How does a small protein grip a surface that is part oil and part charge? On this octopus reverse transcriptase, the site is mostly helical, with leucines, an isoleucine and aromatic rings lying among lysines, arginines and acids. A binder has to cover the nonpolar groups without stranding the charged ones. Every binding outcome here is a prediction, drawn from computed structures of the two proteins together.

Target sequence: MRSNVYPTRETLTRGLRGDSTCPRCRLGAETISHVSGVCGALKGPRLARHNKICDLVAKEAVDHGWSVSVEPSYIINGSRLIPDLVFSRPEKVVVVDVTIRLEQGDALKEAALEKMRKYRPLEQLLLQEFNWPVEVHGLPIGACGAWCRPASLALDALGIKDESFQRLLSRTSLICTYNMLRD

Starting design, a 67-residue minibinder that meets the target with two helices: DEDEDEEIEMVKVLKEALRFFKKKMERLAKSSNSDGSRARYRFYLSEYKYYKRQKKELEEELKREAA

Predicted complex (target, then binder):
Amino acid sequence: MRSNVYPTRETLTRGLRGDSTCPRCRLGAETISHVSGVCGALKGPRLARHNKICDLVAKEAVDHGWSVSVEPSYIINGSRLIPDLVFSRPEKVVVVDVTIRLEQGDALKEAALEKMRKYRPLEQLLLQEFNWPVEVHGLPIGACGAWCRPASLALDALGIKDESFQRLLSRTSLICTYNMLRD
Amino acid sequence: DEDEDEEIEMVKVLKEALRFFKKKMERLAKSSNSDGSRARYRFYLSEYKYYKRQKKELEEELKREAA
């Protein structure tokens, strides 16, 4: 197989019948669900999409006066936890974990809750480390760019209220998803 | 037809992202010239160049489709 790039795209875009059929590339729910979430051939691009969103959030937070730790590793009761981002400034710590999901039902809300539950154990650890209030947020973004209240709450915790930044994150997710469907 | 509409919408999306990155670069160019500010400026410039190229390629494709 000479093109881990080209045949994989054809498999996803031409309707070859693996476990799913990727129909038209109008960002339809089922095609986008397979490409954006489960297709093994697109794991690298999905990680790049995730990391680009994380980079944007980190850079914006620095502009708002935060110190940033990217993918810091913590050990709690023998288990390793690696949130995407931990932000700190005098008298506040904010943990943010980015998650991208296709817009189906309550998927974005549920993803935010899942990440909050996963990383809630860090609240006590970081409170003991910093002696500052700690907030844990999941930052869900739609693969097609949908925005939701949990994402706004995560950015509000960082003091980021700029709607143009929210729109940038939304558009970046959409652009990356679109590129996966074309590539 | 649906592919062309999708491409037109994506050009608009790319324009919005480019405006954001341009504003960030302009703001950082006015601020003190710290190592942190220069690093963020280079990051936004890299994003700007990448999306500008992508927008140009998509606009050229639309022109070919219209011909």
């Amino acid at each position: 197989m000479r093109s881990n790039v080209y045949p994989t795209r054809e498999t996803l875009t031409r309707g070859l019948r693996g476990d799913s059929t990727c129909p038209r590339c109008r960002l339809g729910a089922e095609t986008i669900s397979h490409v954006s979430g489960v297709c093994g051939a697109l794991k690298g691009p999905r990680l790049a999409r995730h990391n680009k969103i994380c980079d944007l959030v980190a850079k914006e937070a620095v502009d708002h006066g935060w110190s940033v730790s990217v993918e810091p590793s913590y050990i709690i009761n023998g288990s390793r936890l690696i949130p995407d981002l931990v932000f700190s400034r005098p008298e506040k710590v904010v943990v943010v974990d980015v998650t991208i999901r296709l817009e189906q039902g309550d998927a974005l809300k549920e993803a935010a809750l899942e990440k909050m539950r996963k990383y809630r154990p860090l609240e006590q650890l970081l409170l003991q480390e910093f002696n500052w209030p700690v907030e844990v947020h999941g930052l869900p973004i739609g693969a097609c760019g949908a925005w939701c209240r949990p994402a706004s709450l995560a950015l509000d915790a960082l003091g980021i209220k700029d709607e143009s930044f929210q729109r940038l994150l939304s558009r970046t997710s959409l652009i990356c998803t679109y590129n996966m469907l074309r590539d | 037809d649906e592919d062309e509409d999708e491409e037109i919408e994506m050009v608009k999306v790319l324009k919005e992202a480019l405006r954001f990155f341009k504003k960030k670069m302009e703001r950082l160019a006015k601020s003190s010239n710290s190592d942190g500010s220069r690093a963020r400026y280079r990051f936004y410039l890299s994003e700007y160049k990448y999306y500008k190229r992508q927008k140009k390629e998509l606009e050229e494709e639309l022109k070919r489709e219209a011909a």

All mutations are in the binder, and each variant is built from and compared with the best design so far.

Problem: What does L58V, in helix 2, do?

Solution: It ranks lower and is dropped. Leucine and valine both only graze the target's Y178, so this contact explains little. Elsewhere, binder M10, V13 and R40 each lose a contact, while E9 and Y51 gain one. Valine's weaker preference for helices may play a part.

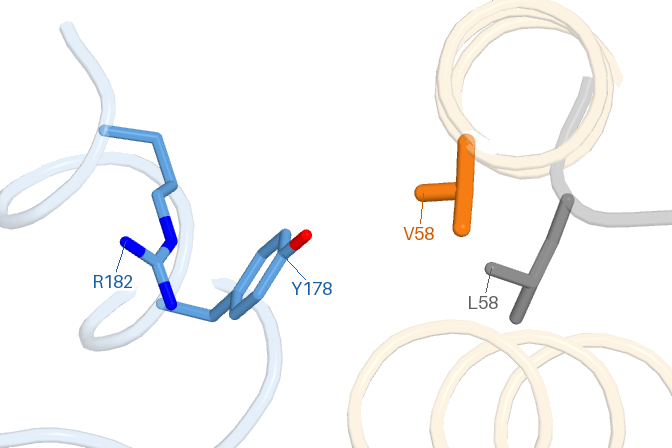
L58V near the target's Y178 and R182, with the old side chain gray, the new one orange and target residues blue. Only one of the repeated predictions is pictured each time, with dashes for its possible hydrogen bonds; the text follows the consensus of the predictions, so the two can differ.

Problem: How do V13Y, Y44Q and L58D fare together?

Solution: The variant is a far poorer predicted binder, with no reliable placement on the target, and is discarded. Before, V13 rests against the target's R171, L174 and I175, Y44 hydrogen-bonds to target D63, and L58 skims target Y178. Tyrosine may be too bulky at 13, but the three effects cannot be separated.

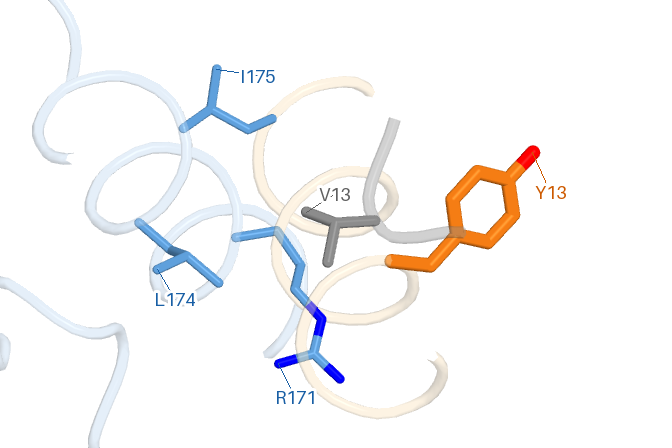
V13Y laid onto the earlier design's pose, with the target's R171, L174 and I175.

Problem: What about V13L, Y51E and E61R?

Solution: This combination ranks lower, so the starting design stays. L13 keeps the target's R171 and L174 but loses I175. Position 51 also leaves I175, forming a salt bridge with target K52 instead, and R61 merely brushes target Y178. Binder Q54 loses its hydrogen bond to target N179. The new ion pair may not repay these losses.

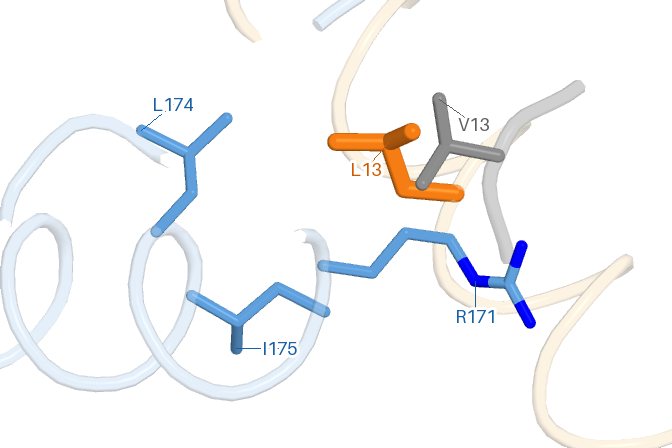
V13L beside the target's R171, L174 and I175.

Problem: What follows from F21E, in helix 1?

Solution: The design ranks far lower, and the mutation is rejected. F21 lies against the target's L56 and L168, whereas the glutamate variant finds no dependable binding position. Leucines offer a carboxylate nothing in return for the water it must shed, which probably explains the result.

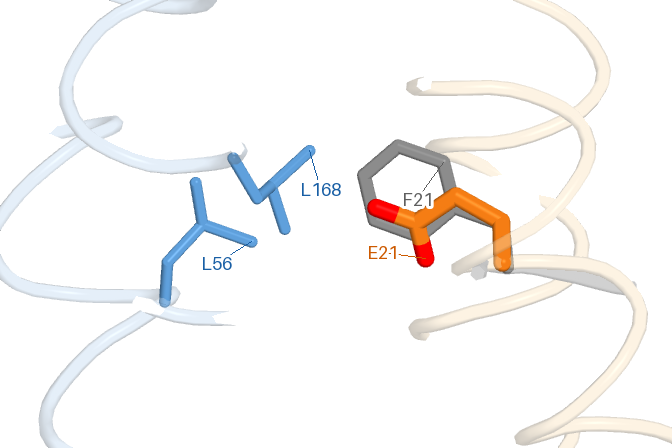
F21E with the target's L56 and L168.

Problem: How does V13Q compare?

Solution: It is a better predicted binder and becomes the best design so far. Glutamine keeps valine's contacts with the target's R171, L174 and I175 and adds a hydrogen bond to R171. Binder E16 still touches that arginine but loses its salt bridge. Glutamine seems to suit this mixed spot, offering methylenes to the nonpolar residues and an amide to the arginine.

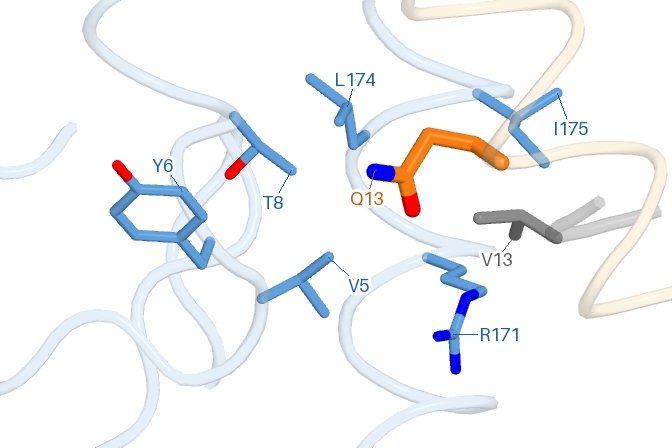
V13Q among the target's V5, Y6, T8, R171, L174 and I175.

Problem: What happens with M10I, L14I and F43H?

Solution: The result is a poorer predicted binder, which is set aside. Both isoleucines keep their predecessors' partners: target L174, I175 and Y178 for position 10, and I175 for 14. H43, however, retains only target K59, giving up phenylalanine's contacts with D55 and L56. The binder also moves, bringing its E47 near the like charge of target D55. The smaller, more polar ring is a plausible but unproven cause.

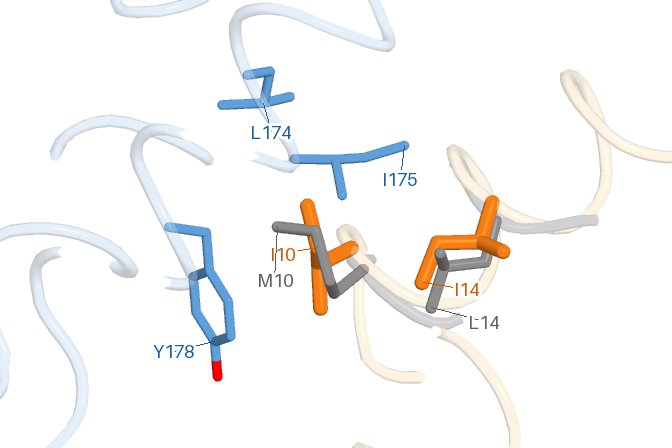
M10I and L14I with the target's L174, I175 and Y178.

Problem: Where do E16G, A17V and R40L leave the design?

Solution: It ranks higher, and all three are carried forward. V17 sits against the target's L168 and R171, which alanine hardly reaches, while G16 largely gives up glutamate's contact with R171. L40 stays on target K59 and V62 and replaces arginine's salt bridge to D63 with simple contact. Binder Y44 loses its hydrogen bond to D63. Closer nonpolar fit may outweigh the lost polar bonds, though no single mutation can be credited.

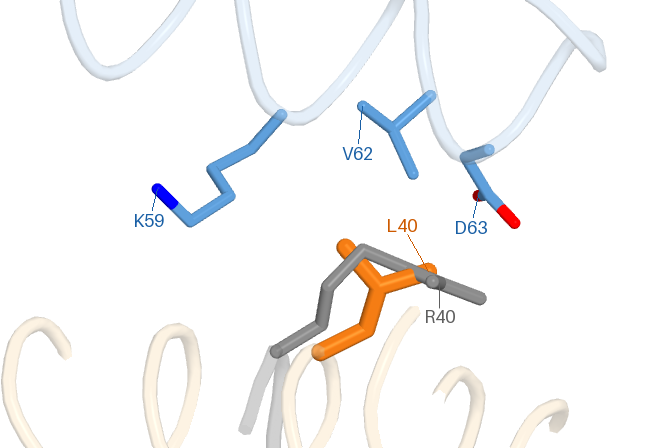
R40L next to the target's K59, V62 and D63.

Problem: What does M10I do alone?

Solution: The ranking is about the same, and methionine stays. M10 now touches the target's I175 and Y178, while isoleucine touches L174 and Y178. One nonpolar contact replaces another, suggesting that the other mutations caused the earlier drop involving M10I.

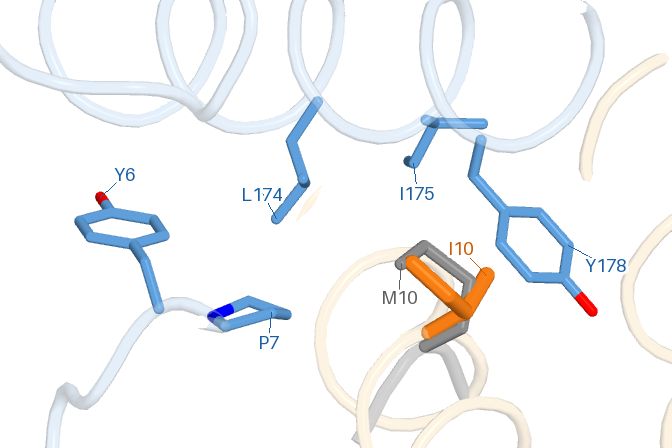
M10I amid the target's Y6, P7, L174, I175 and Y178.

Problem: What comes of E6M, L14Y and K23R?

Solution: The variant is a comparable predicted binder and is not adopted. E6 touches only the target's T11, while methionine also reaches P7, L12 and Y178. Y14 keeps leucine's contact with target I175, and position 23 goes from no lasting contact to grazing target S164. Binder Q54 loses its bond to target N179. The wider contact brings no net gain.

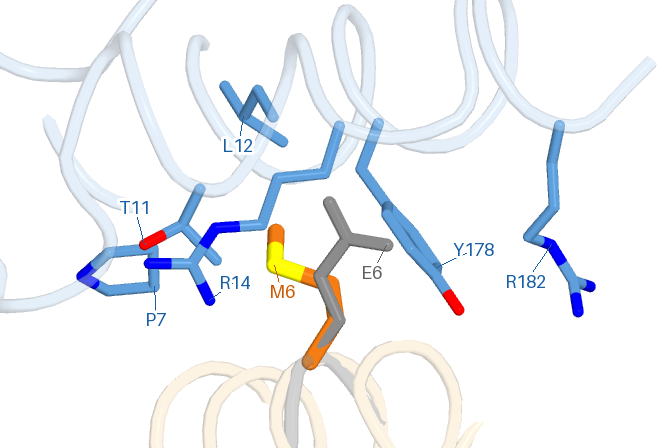
E6M with the target's P7, T11, L12, R14, Y178 and R182.

Problem: How do E6Y, M10Y and Q13D perform?

Solution: They make a far poorer predicted binder and are discarded. Position 6 moves from the target's T11 to P7. Y10 loses target Y178, lying against L174 and I175 and hydrogen-bonding to the I175 backbone. D13 forms a salt bridge with target R171 but abandons glutamine's contacts with target Y6, L174 and I175. Aspartate may be too short and polar to cover them, though either tyrosine could share the blame.

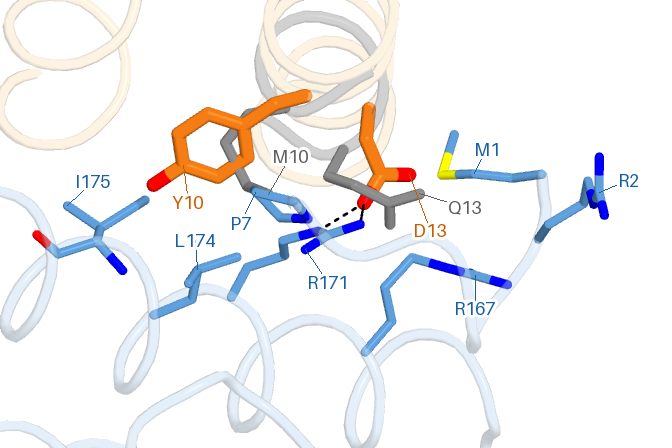
Q13D and M10Y, with the old binder laid onto the new pose, near the target's P7, R171, L174 and I175.

Problem: What is the effect of M10V, V17F and F43K?

Solution: This variant ranks far lower, cannot be placed on the target with confidence, and is dropped. Valine may fall short of the target's I175 and Y178, which M10 reaches. Phenylalanine may crowd target L168 and R171, where V17 fits. Lysine replaces a ring lying across target D55, L56 and K59, and could repel K59. Any of these might be responsible.

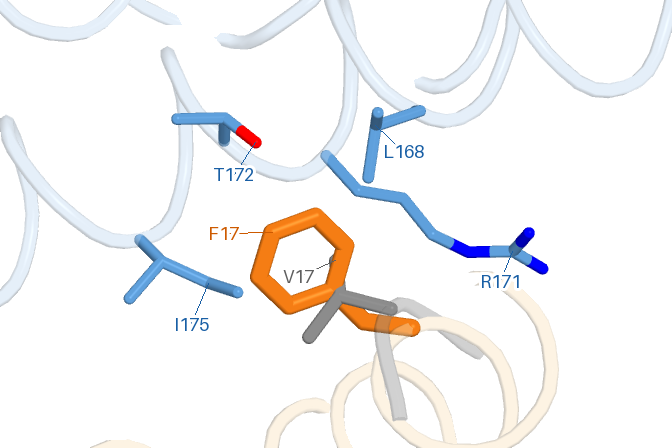
V17F laid onto the earlier design's pose, with the target's L168, R171, T172 and I175.

Problem: What does E9F, early in helix 1, do?

Solution: It ranks about level and is not kept. Glutamate touches the target's P7, and phenylalanine extends this to V5, Y6 and L174. The contacts do not explain why this added nonpolar coverage earns nothing.

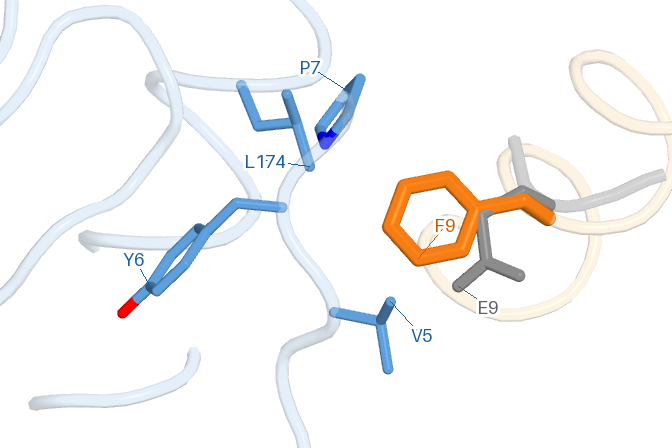
E9F beside the target's V5, Y6, P7 and L174.

Problem: How about F20Y, F21M and L58F?

Solution: The design is a similar predicted binder, so none is carried forward. Y20 keeps the ring's contacts with the target's S164, F165 and L168 and adds a hydrogen bond to E60. M21 holds target L168 but loses L56. F58 settles against target Y178, which leucine only skims, and R182. Gains and losses may cancel. Unlike glutamate, methionine keeps position 21 nonpolar.

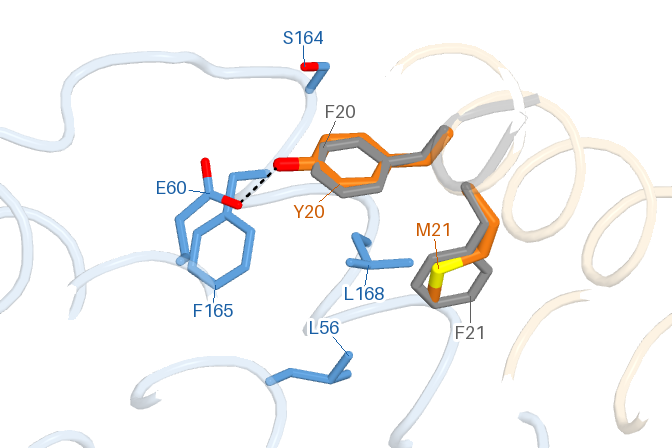
F20Y and F21M with the target's L56, E60, S164, F165 and L168.

Problem: What does L14Y do by itself?

Solution: The ranking hardly changes, and leucine remains. Either side chain lies against the target's I175. Binder Q54 again loses its hydrogen bond to target N179, which suggests that the tyrosine disturbs this bond and that the design can manage without it.

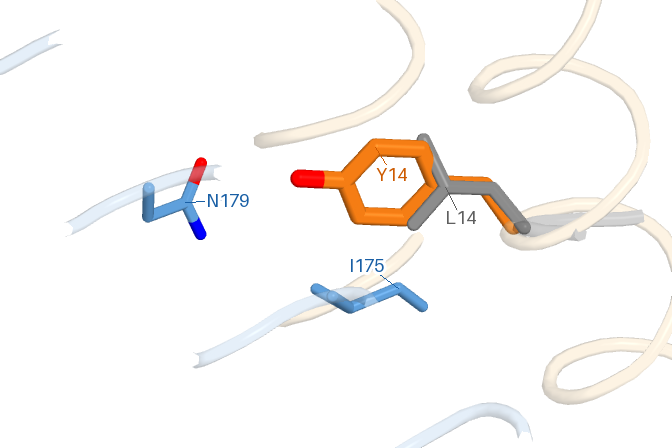
L14Y near the target's I175 and N179.

Problem: What results from D3N, D5E and K24R?

Solution: This is about as good a predicted binder, and it is not retained. Position 3 has no lasting contact either way, and both position 5 and binder E2 lose touch with the target's R14. R24 keeps lysine's salt bridges to target E60 and D63 and adds D162. Either positive side chain appears to suit this acidic cluster.

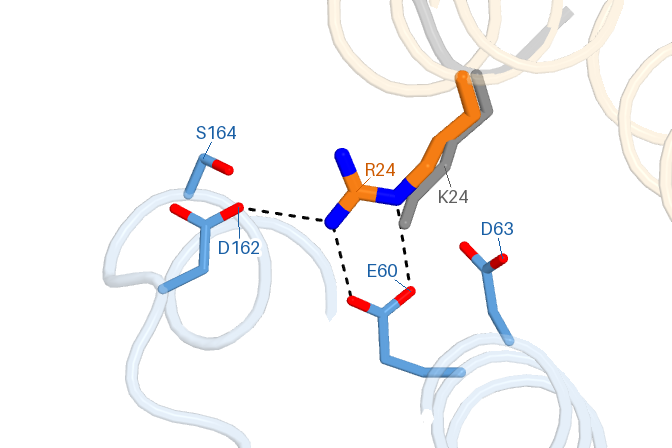
K24R with the target's E60, D63, D162 and S164.

Problem: How do D3Q, F20E and Q54Y fare?

Solution: Together they rank far lower and are rejected. Position 3 stays clear of the target. E20 loses the ring's hold on target S164, F165 and L168, and Y54 lacks glutamine's bond to target N179. The binder shifts, and its E2, E6 and Q13 shed contacts. Since the N179 bond has been lost before at no clear cost, swapping the ring at 20 for a charge is the likeliest cause.

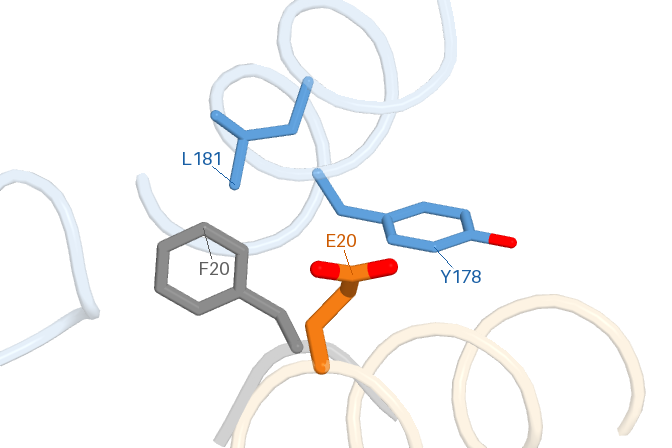
F20E, with the old binder laid onto the new pose and the target's Y178 and L181 drawn.

Problem: What happens with F20Y, F43L and E47R?

Solution: The variant is a far poorer predicted binder and is dropped. Y20 keeps the target's S164, F165 and L168. L43 holds target K59 but loses D55 and L56. R47 pairs with target D55, where glutamate pairs with K52, and binder R27 loses its salt bridge to target D63. Y20 is tolerated in an earlier combination, so suspicion falls on the smaller side chain at 43 and the reversed charge at 47.

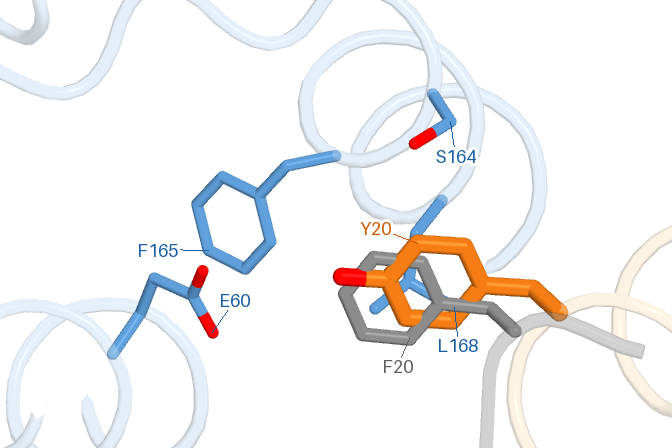
F20Y beside the target's E60, S164, F165 and L168.

The best design overall carries V13Q, E16G, A17V and R40L. It is a far better predicted binder than the start, with a confidently modelled interface.

Final sequence: DEDEDEEIEMVKQLKGVLRFFKKKMERLAKSSNSDGSRALYRFYLSEYKYYKRQKKELEEELKREAA

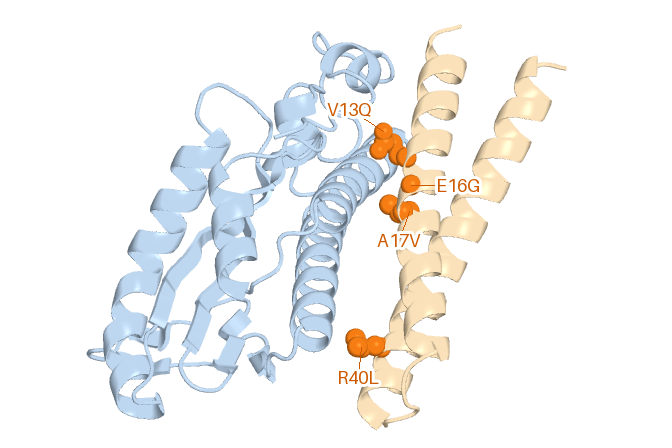
The final complex, with the target pale blue, the binder pale orange and the side chains that differ from the start as orange spheres.

What, then, does this target want? The predictions favor a nonpolar face along helix 1: methionine or isoleucine at 10 beside the target's Y178, leucine or tyrosine at 14 on I175, valine at 17 on L168 and R171, an aromatic ring at 20 on F165 and L168, and a large nonpolar residue at 21 on L168. At 13 they favor glutamine, which covers target L174 and I175 while hydrogen-bonding to R171. Lysine or arginine at 24 complements the target's E60 and D63.

On helix 2, the favored design has leucine at 40 against the target's K59 and V62, phenylalanine at 43 across D55, L56 and K59, and glutamate at 47 paired with K52. The evidence for these, as for V17, comes only from combined mutations.

The predictions argue against an acid at 21, probably also at 20 or 13, and against valine at 58. Every variant that replaces F43 ranks lower, although none changes it alone. Extra contacts at 6 or 9 bring no predicted gain, and a new salt bridge seems a poor trade for lost cover over the target's nonpolar residues.